The starting design was a nanobody (VHH) that sat against a largely helical face of its target, a response regulator receiver protein from Cyanophyceae. Nothing was measured at the bench: the structures and all effects on binding were computed.

Target sequence: MTTRRILVVDDEEFIQEIVQSCFEDIAGWDVITASSGKEGLVKAMKEQPDAIVLDMMMPEMDGMTFLRYLKADPNIQSIPVVLITAKVDFTEPMRLLSLGVAGAIAKPFDPILLVDQVCNYLGW

Starting nanobody: QWQLVESGGGLVQAGGSLRLSCTASGFKRSKYVAGWYRQTAGNEREWVAFISKRHRTSYADSVEGRFTISRDNAKNTVYLQMNSLKPEDTAVYYCAAIKNRGGSSSPKSYWGQGTPVTVSS

The predicted pose of the binder on its target:
């Protein structure tokens, strides 16, 4: 058994805490949190997580800009990303492929199902 | 071995309140996350509320501000306080709990048998 390390990037502290609780309490994963896209990129470099769970709607650096920087940096470009996002067009399979992400989870989400959804997208 | 028993359902008029209970037996207290779901005939179960081991809570939009989930670890019991009830809240309510992941096995989810709630107009 391998312990996974997940970076959660979301500017809403309440959402971060719920997602962190799900990953730690249900999956036993090691969770790193970032409250902004910029902080998220720094932590992706420093901590080299096995995956990133990313909110698309953040102030200053939105998720699209985050993905652009992530994919431009060879040290972190291979880290898979699962989106958590308010009900937008990001759930379409062709849209997800064009963004280069493994999947997307709509807000509001069922906290009990979250781990299974992330695992399904990542092939874990 | 691990069992969840819901109680507290019943008939109530719109605008009224009910408190559902979910008592867990067969395990040590405070080592699970829990949630409430509801189901109407012919539909899939709908998530209602969630509470973490550390008492963080989350709610479906349809019940936010009206329902409160809480837990009493000494009694191994999770509660759902339902206020300002509407006819649309009529459903069978189910408690769910997930035990900590063990070894290489997936986390185990446990469900109660359900407690019916009817909200009359």
């Amino acid at each position: 058994m391998t312990t996974r390390r997940i970076l959660v990037v979301d500017d809403e502290e309440f959402i971060q805490e719920i997602v962190q609780s799900c990953f730690e309490d249900i999956a036993g994963w090691d969770v790193i949190t970032a409250s902004s896209g910029k902080e998220g990129l720094v932590k992706a470099m420093k901590e080299q997580p096995d995956a990133i769970v990313l909110d698309m709607m953040m102030p200053e650096m939105d998720g699209m800009t985050f993905l652009r920087y992530l994919k431009a940096d060879p040290n972190i470009q291979s880290i898979p990303v699962v989106l958590i996002t308010a009900k937008v067009d990001f759930t379409e399979p062709m849209r997800l492929l064009s963004l280069g992400v493994a999947g997307a989870i709509a807000k509001p989400f069922d906290p009990i199902l979250l781990v299974d959804q992330v695992c399904n997208y990542l092939g874990w | 071995q691990w069992q969840l028993v819901e109680s507290g359902g019943g008939l109530v008029q719109a605008g009224g309140s009910l408190r559902l209970s979910c008592t867990a037996s067969g395990f040590k207290r405070s080592k699970y996350v829990a949630g409430w779901y509801r189901q109407t005939a012919g539909n899939e179960r709908e998530w209602v509320a969630f509470i973490s081991k550390r008492h963080r809570t989350s709610y479906a939009d349809s019940v936010e501000g009206r329902f409160t989930i809480s837990r009493d670890n000494a009694k191994n019991t999770v509660y759902l306080q339902m206020n300002s009830l509407k006819p649309e809240d009529t459903a069978v309510y189910y408690c769910a709990a997930i035990k900590n992941r063990g070894g290489s096995s997936s986390p185990k989810s446990y469900w109660g048998q359900g407690t019916p709630v009817t909200v009359s107009s």

Numbering is sequential along each chain and follows no antibody scheme. The binder's V33, F50, I98 and P107 lay over a hydrophobic patch formed by target I18, I26, P111 and I112. Framework residues Y37 and W47 met the target loop at D110, while K53, R54 and R56 in CDR2 faced the target's acidic D25, E24 and E17, respectively. This design was the first reference, and each step was made on, and compared with, the reference of the moment.

## Step 1: Positions 52 and 103

The substitutions S52->Q and G103->L replaced a CDR2 serine that grazed target S21 and D25 and a CDR3 glycine that grazed target M1. The variant ranked far worse and was dropped. It could not be placed reliably on the target. Glutamine may have been too large for the space beside the helix, but neither change was tested alone.

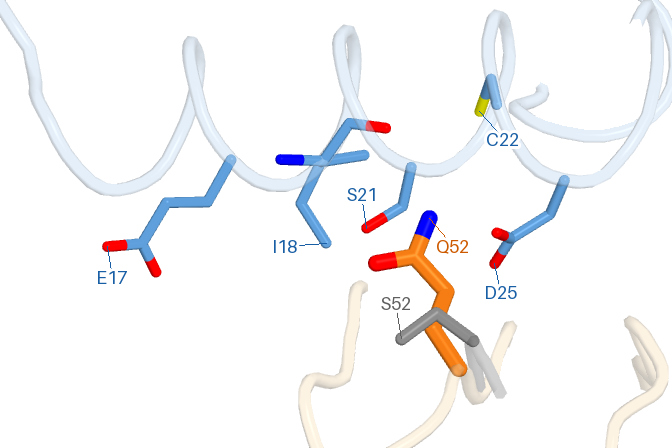
S52->Q, laid onto the earlier pose near target E17, I18, S21, C22 and D25, with the old side chain gray, the new one orange and target residues blue. Throughout, dashed lines are the polar contacts of just the one model drawn; a bond that most other predictions lack is treated as absent in the text.

## Step 2: Positions 56 and 100

R56->L removed a salt bridge to target E17, and N100->R replaced a CDR3 residue that only brushed target D25. The predicted effect was positive, and the pair entered the reference. L56 still rested against target E17, while R100 lay along target I26, A27 and G28. Either change could have been responsible, but the salt bridge was apparently dispensable.

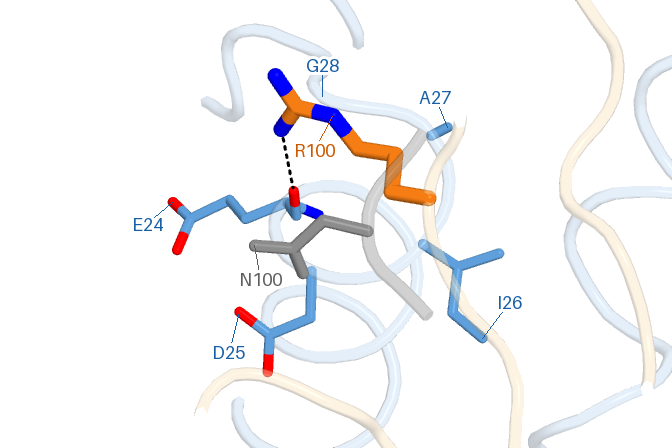
N100->R beside target residues E24 to G28.

## Step 3: Positions 34 and 57

A34->M and T57->A altered two marginal contacts, the first with target I112 and the second with target F14 and I18. This was a poorer predicted binder. M34 found no lasting partner and A57 stayed peripheral, although the binder's W47 gained target F109 and its D61 gained target P108. The contacts did not explain the loss.

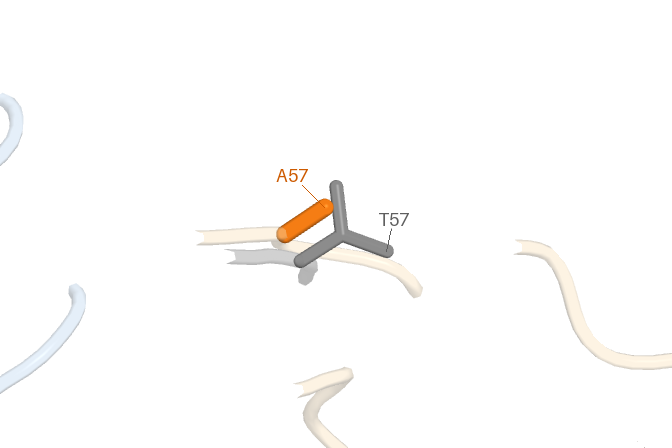
T57->A, with no target residue close enough to draw.

## Step 4: Position 58

S58->N enlarged a CDR2 serine that lightly touched target F14, I18 and P111. It ranked worse, so serine stayed. The asparagine pressed more closely on target F14 and I18, but setting a polar amide against nonpolar side chains probably cost more in lost hydration than it returned.

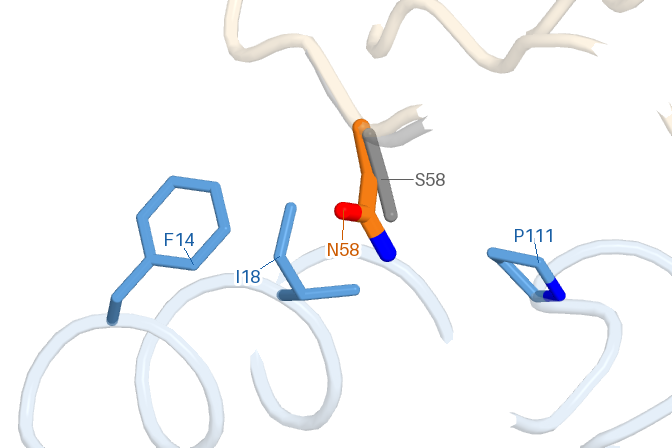
S58->N with target F14, I18 and P111.

## Step 5: Positions 34 and 103

A34->F and G103->F introduced aromatic rings where the alanine had skimmed target I112 and the glycine had no persistent contact. The predicted effect was negative. F103 reached target M1 and T2, while F34 held no contact with the target. Position 34 usually points into a nanobody's core, so bulk there may have been unwelcome, both here and in step 3.

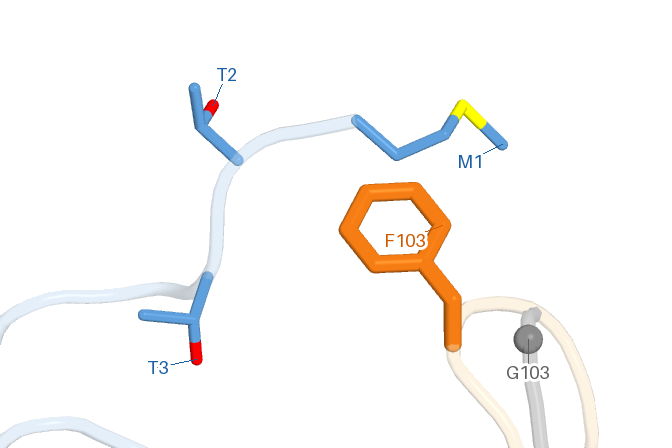
G103->F near target M1, T2 and T3.

## Step 6: Positions 53 and 103

K53->R was paired with G103->P. The lysine had leaned on target D25 and hydrogen-bonded to its backbone, whereas the glycine had no regular partner. The ranking hardly moved, and neither substitution was kept. R53 formed a salt bridge with target D25, P103 stayed free, and the binder's W47 picked up target F109. One polar interaction may simply have replaced another of similar worth.

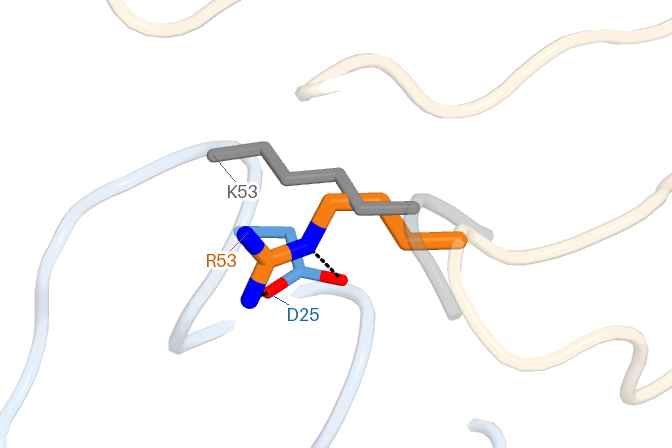
K53->R next to target D25.

## Step 7: Position 107

P107->L replaced a CDR3 proline that rested on target I26. The result was a poorer predicted binder, even though leucine kept that contact and added target V115 and D116. Proline restricts the backbone, and its hold on the loop's shape may have mattered more than extra reach.

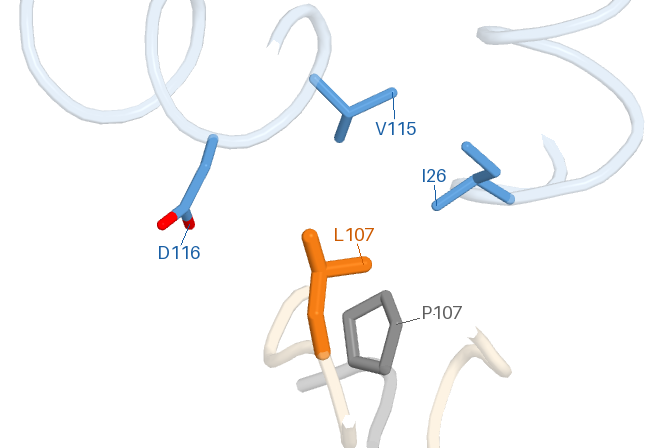
P107->L with target I26, V115 and D116.

## Step 8: Positions 53 and 56

K53->R came with L56->N, changing the lysine bonded to the backbone of target D25 and the leucine lying against target E17. The pair ranked worse. R53 again bridged to target D25, but N56 only skimmed target E17, I18 and S21. Since the earlier R53 variant had held level, the loss of leucine's packing was the likelier cause.

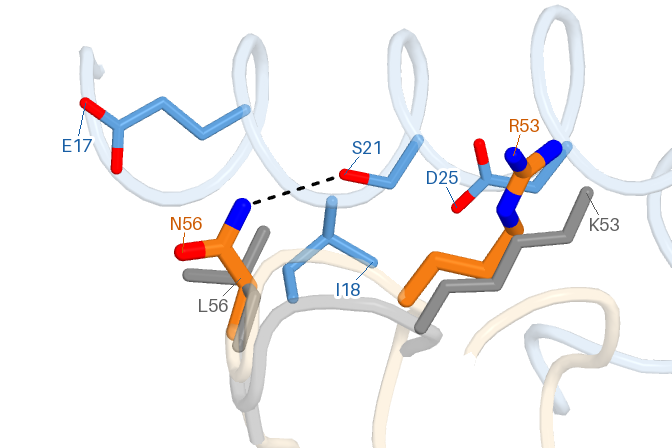
L56->N and K53->R with target E17, I18, S21 and D25.

## Step 9: Position 33

V33->M lengthened a CDR1 side chain that sat against target D25 and I26. This gave a better predicted binder, which became the reference. Methionine kept both contacts and extended to target S21 and C22, suggesting that its flexible chain filled space along the helix that valine could not reach.

The surrounding interface adjusted too. The binder's W47, D61 and R100 gained target F109, P108 and D25, respectively, while its Y37, F50 and R100 lost target I112, C22 and G28.

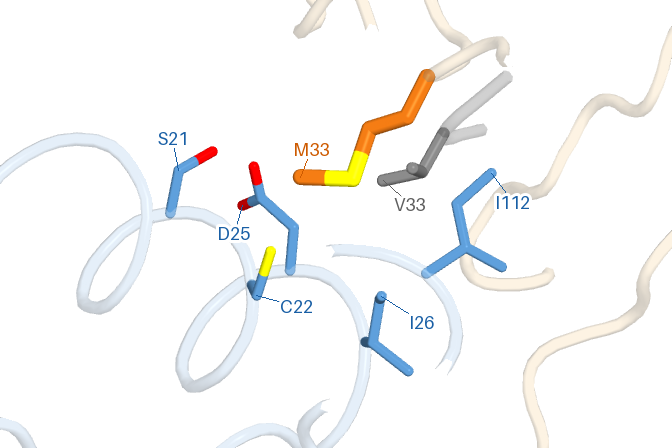
V33->M among target S21, C22, D25, I26 and I112.

## Step 10: Positions 57 and 58

T57->A and S58->N changed neighbours that both grazed target I18, with the threonine also near target F14 and the serine near target P111. The predicted effect was strongly negative. A57 remained marginal and N58 settled on target I18. The binder's Y37 and F50 regained target I112 and C22, but R100 lost target D25. The amide was again a plausible liability, though the size of the drop was unexplained.

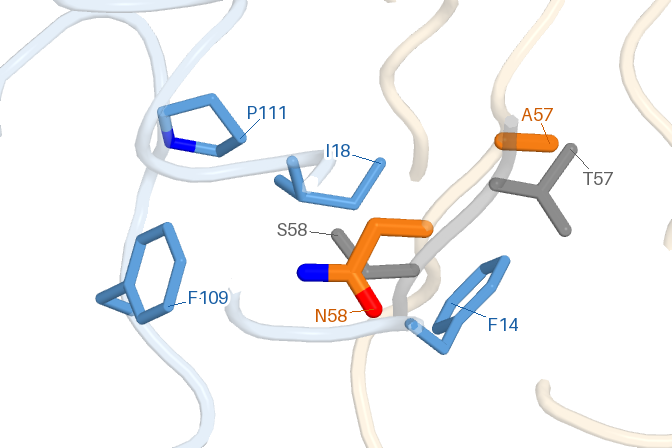
S58->N and T57->A with target F14, I18, F109 and P111.

## Step 11: Positions 33 and 100

M33->K put a charge where methionine had covered target S21, C22, D25 and I26, and R100->I removed one beside target D25. The variant ranked far worse, with no dependable binding pose. Burying a lysine and withdrawing an arginine from an acidic neighbour could each have hurt, and their effects could not be separated.

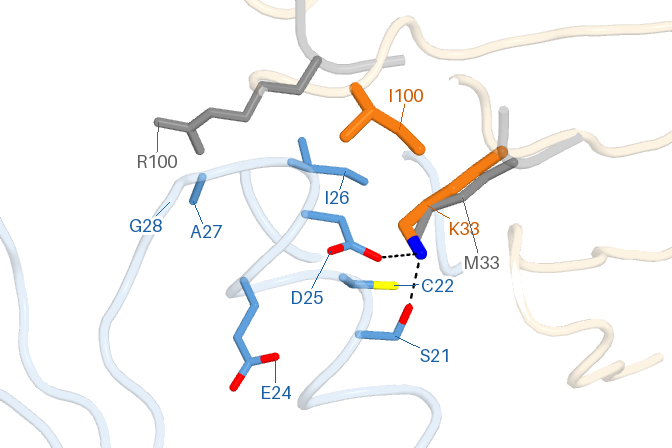
M33->K and R100->I with target S21, C22 and E24 to G28.

## Step 12: Position 108

K108->N changed a CDR3 lysine that had no lasting contact with the target. The predicted effect was neutral, and the reference kept its lysine. Asparagine found no partner either, as expected for a position outside the interface.

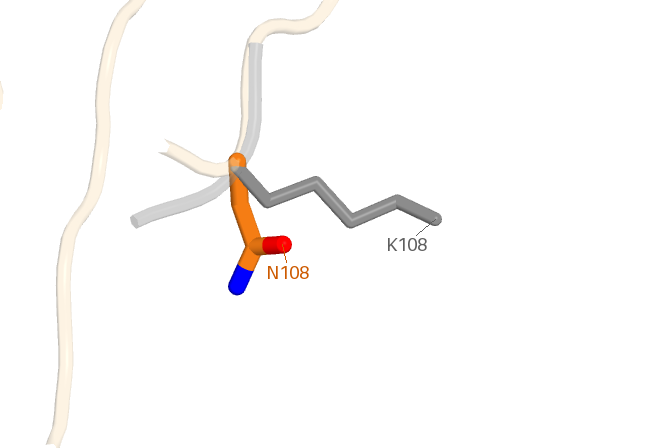
K108->N, with no target residue near enough to show.

## Step 13: Position 58

S58->N was tried alone with M33 in place, the serine now brushing target I18 and P111. It ranked worse. N58 lay against target I18 and even hydrogen-bonded to the backbone of target F109, but that bond apparently did not repay the cost of putting an amide in greasy surroundings.

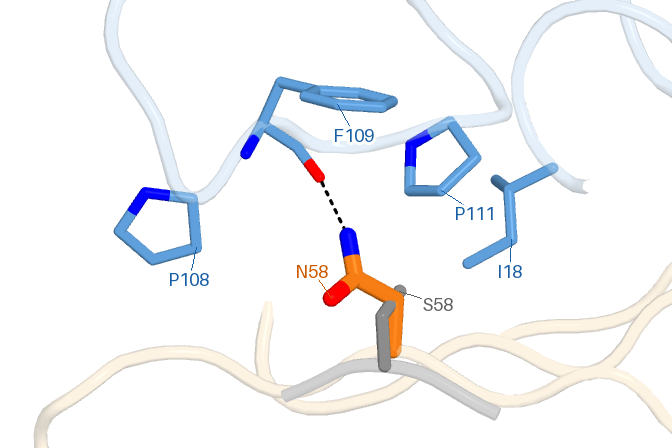
S58->N with target I18, P108, F109 and P111.

## Step 14: Positions 58 and 105

S58->L replaced the same serine at the edge of target I18 and P111, and S105->E changed a CDR3 residue with no stable contact. The variant ranked better, and both substitutions were carried forward. L58 nestled against target I18, F109 and P111, while E105 remained unengaged. Leucine is close to asparagine in size but nonpolar, so hydrophobic fit was the likely explanation, although a contribution from E105 could not be excluded.

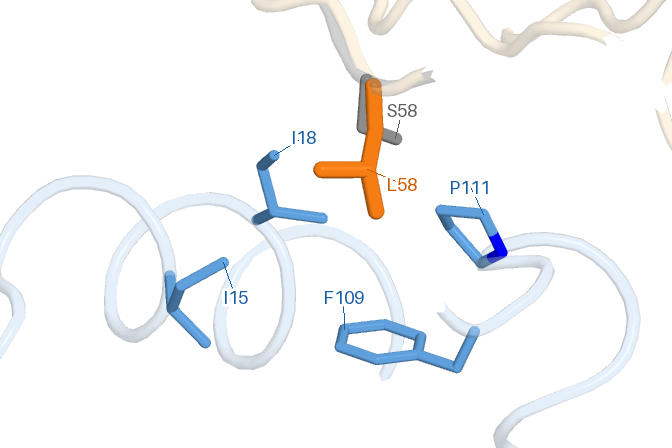
S58->L among target I15, I18, F109 and P111.

## Step 15: Position 57

T57->A, now on its own, trimmed the threonine that skirted target F14 and I18. The ranking was essentially unchanged, and threonine was retained. Alanine made the same faint contacts. This suggested that the partner substitutions drove the losses in steps 3 and 10, though the backgrounds differed.

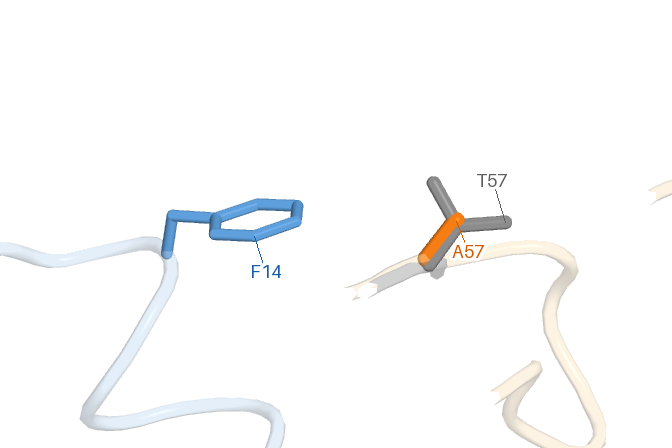
T57->A near target F14.

## Step 16: Position 53

K53->R was made alone, at a point when the lysine rested on target D25 without its earlier hydrogen bond. The predicted effect was positive, and arginine joined the reference. R53 formed a salt bridge with target D25, and the binder's R101 gained a backbone-to-backbone hydrogen bond with the same residue. The bridge had also appeared in steps 6 and 8, so its benefit here probably reflected the changed background or the absence of a second substitution.

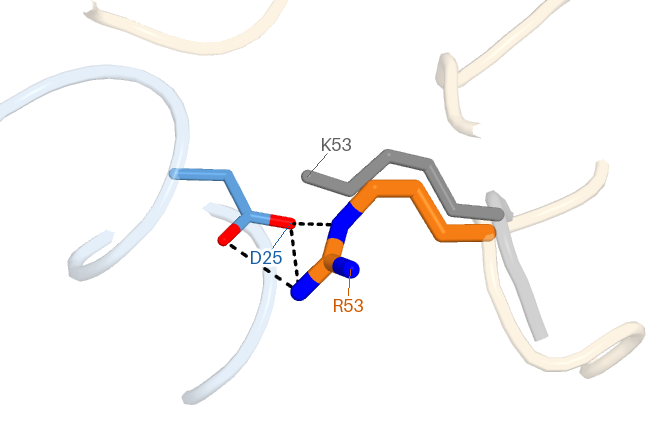
K53->R facing target D25.

## Step 17: Positions 54 and 59

R54->P and Y59->A replaced an arginine that by now had no consistent target contact and a tyrosine that just reached target P108. This was a far poorer predicted binder, and its placement was uncertain. So little direct contact was at stake that the cause may have been internal: proline could have distorted the CDR2 turn, or removing the ring could have left the loop unsupported.

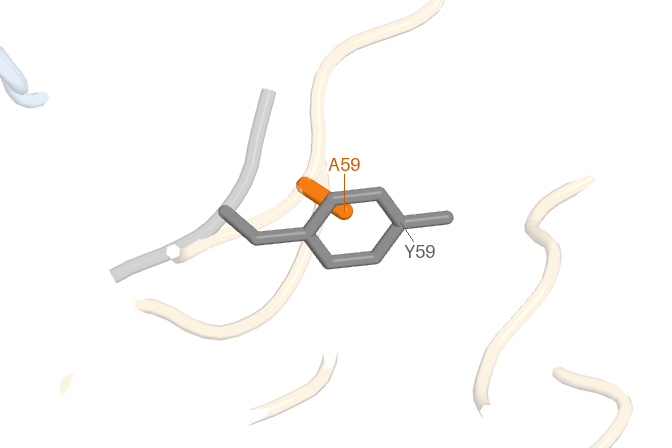
Y59->A, with no target residue within drawing range.

## Step 18: Position 33

M33->I exchanged the methionine lying along target S21, C22 and D25 for a branched residue of similar size. It ranked far worse and was discarded. I33 touched only target I26, and target D25 lost both its salt bridge to the binder's R100 and its backbone bond to R101. Hydrophobicity alone seemed insufficient, since isoleucine, like valine, branches near the backbone and lacks methionine's reach.

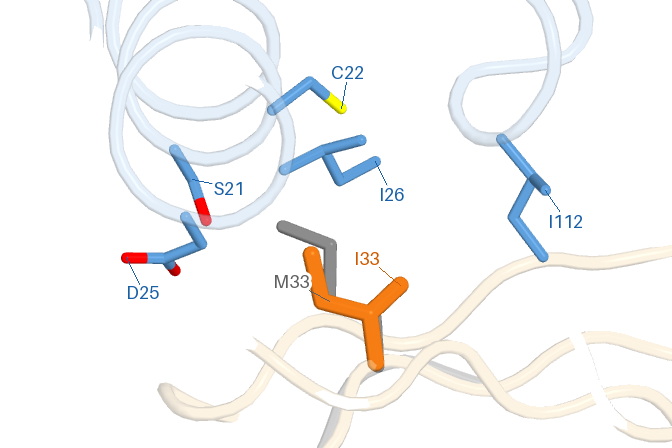
M33->I with target S21, C22, D25, I26 and I112.

## The resulting design

The best design was the reference established in step 16, carrying V33->M, K53->R, R56->L, S58->L, N100->R and S105->E. It ranked far better than the start, and its interface was predicted with moderate confidence.

Final nanobody: QWQLVESGGGLVQAGGSLRLSCTASGFKRSKYMAGWYRQTAGNEREWVAFISRRHLTLYADSVEGRFTISRDNAKNTVYLQMNSLKPEDTAVYYCAAIKRRGGSESPKSYWGQGTPVTVSS

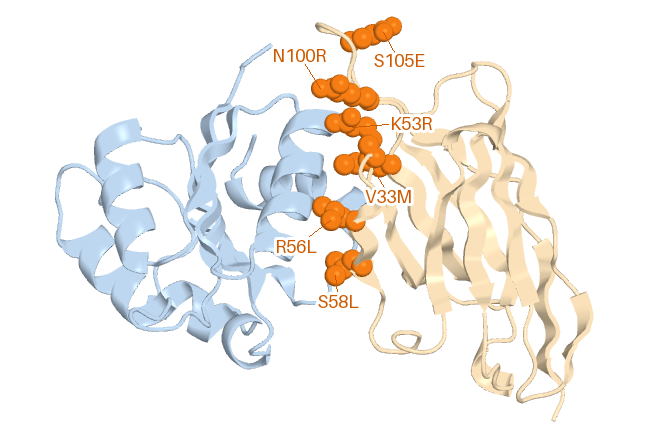
The whole final complex, with the target pale blue, the binder pale orange and the side chains that differ from the start as orange spheres.

## What the target wanted

The predictions favored nonpolar side chains over the target's hydrophobic patch and positive charge around its D25. On the binder, that meant a long, flexible methionine at 33 and an arginine at 53, each supported by a single substitution. It also meant leucine at 56 against target F14, E17 and I18, leucine at 58 against target F109 and P111, and arginine at 100 bridging to target D25, although these three arrived in paired changes.

The binder's unchanged residues carried the rest. Y37 hydrogen-bonded to target D110, W47 covered target P108 to P111, and F50, I98 and P107 lay over the target's isoleucines. Of these only P107 was varied, and proline was preferred to leucine.

The predictions disfavored asparagine at binder position 58 and early branching at 33. Paired substitutions also cast doubt on lysine at 33, asparagine at 56, isoleucine at 100, added bulk at 34, 52 or 103, proline at 54 and alanine at 59. Extra contacts alone were a poor guide, and the favored side chains were those whose shape and polarity matched the surface beneath them.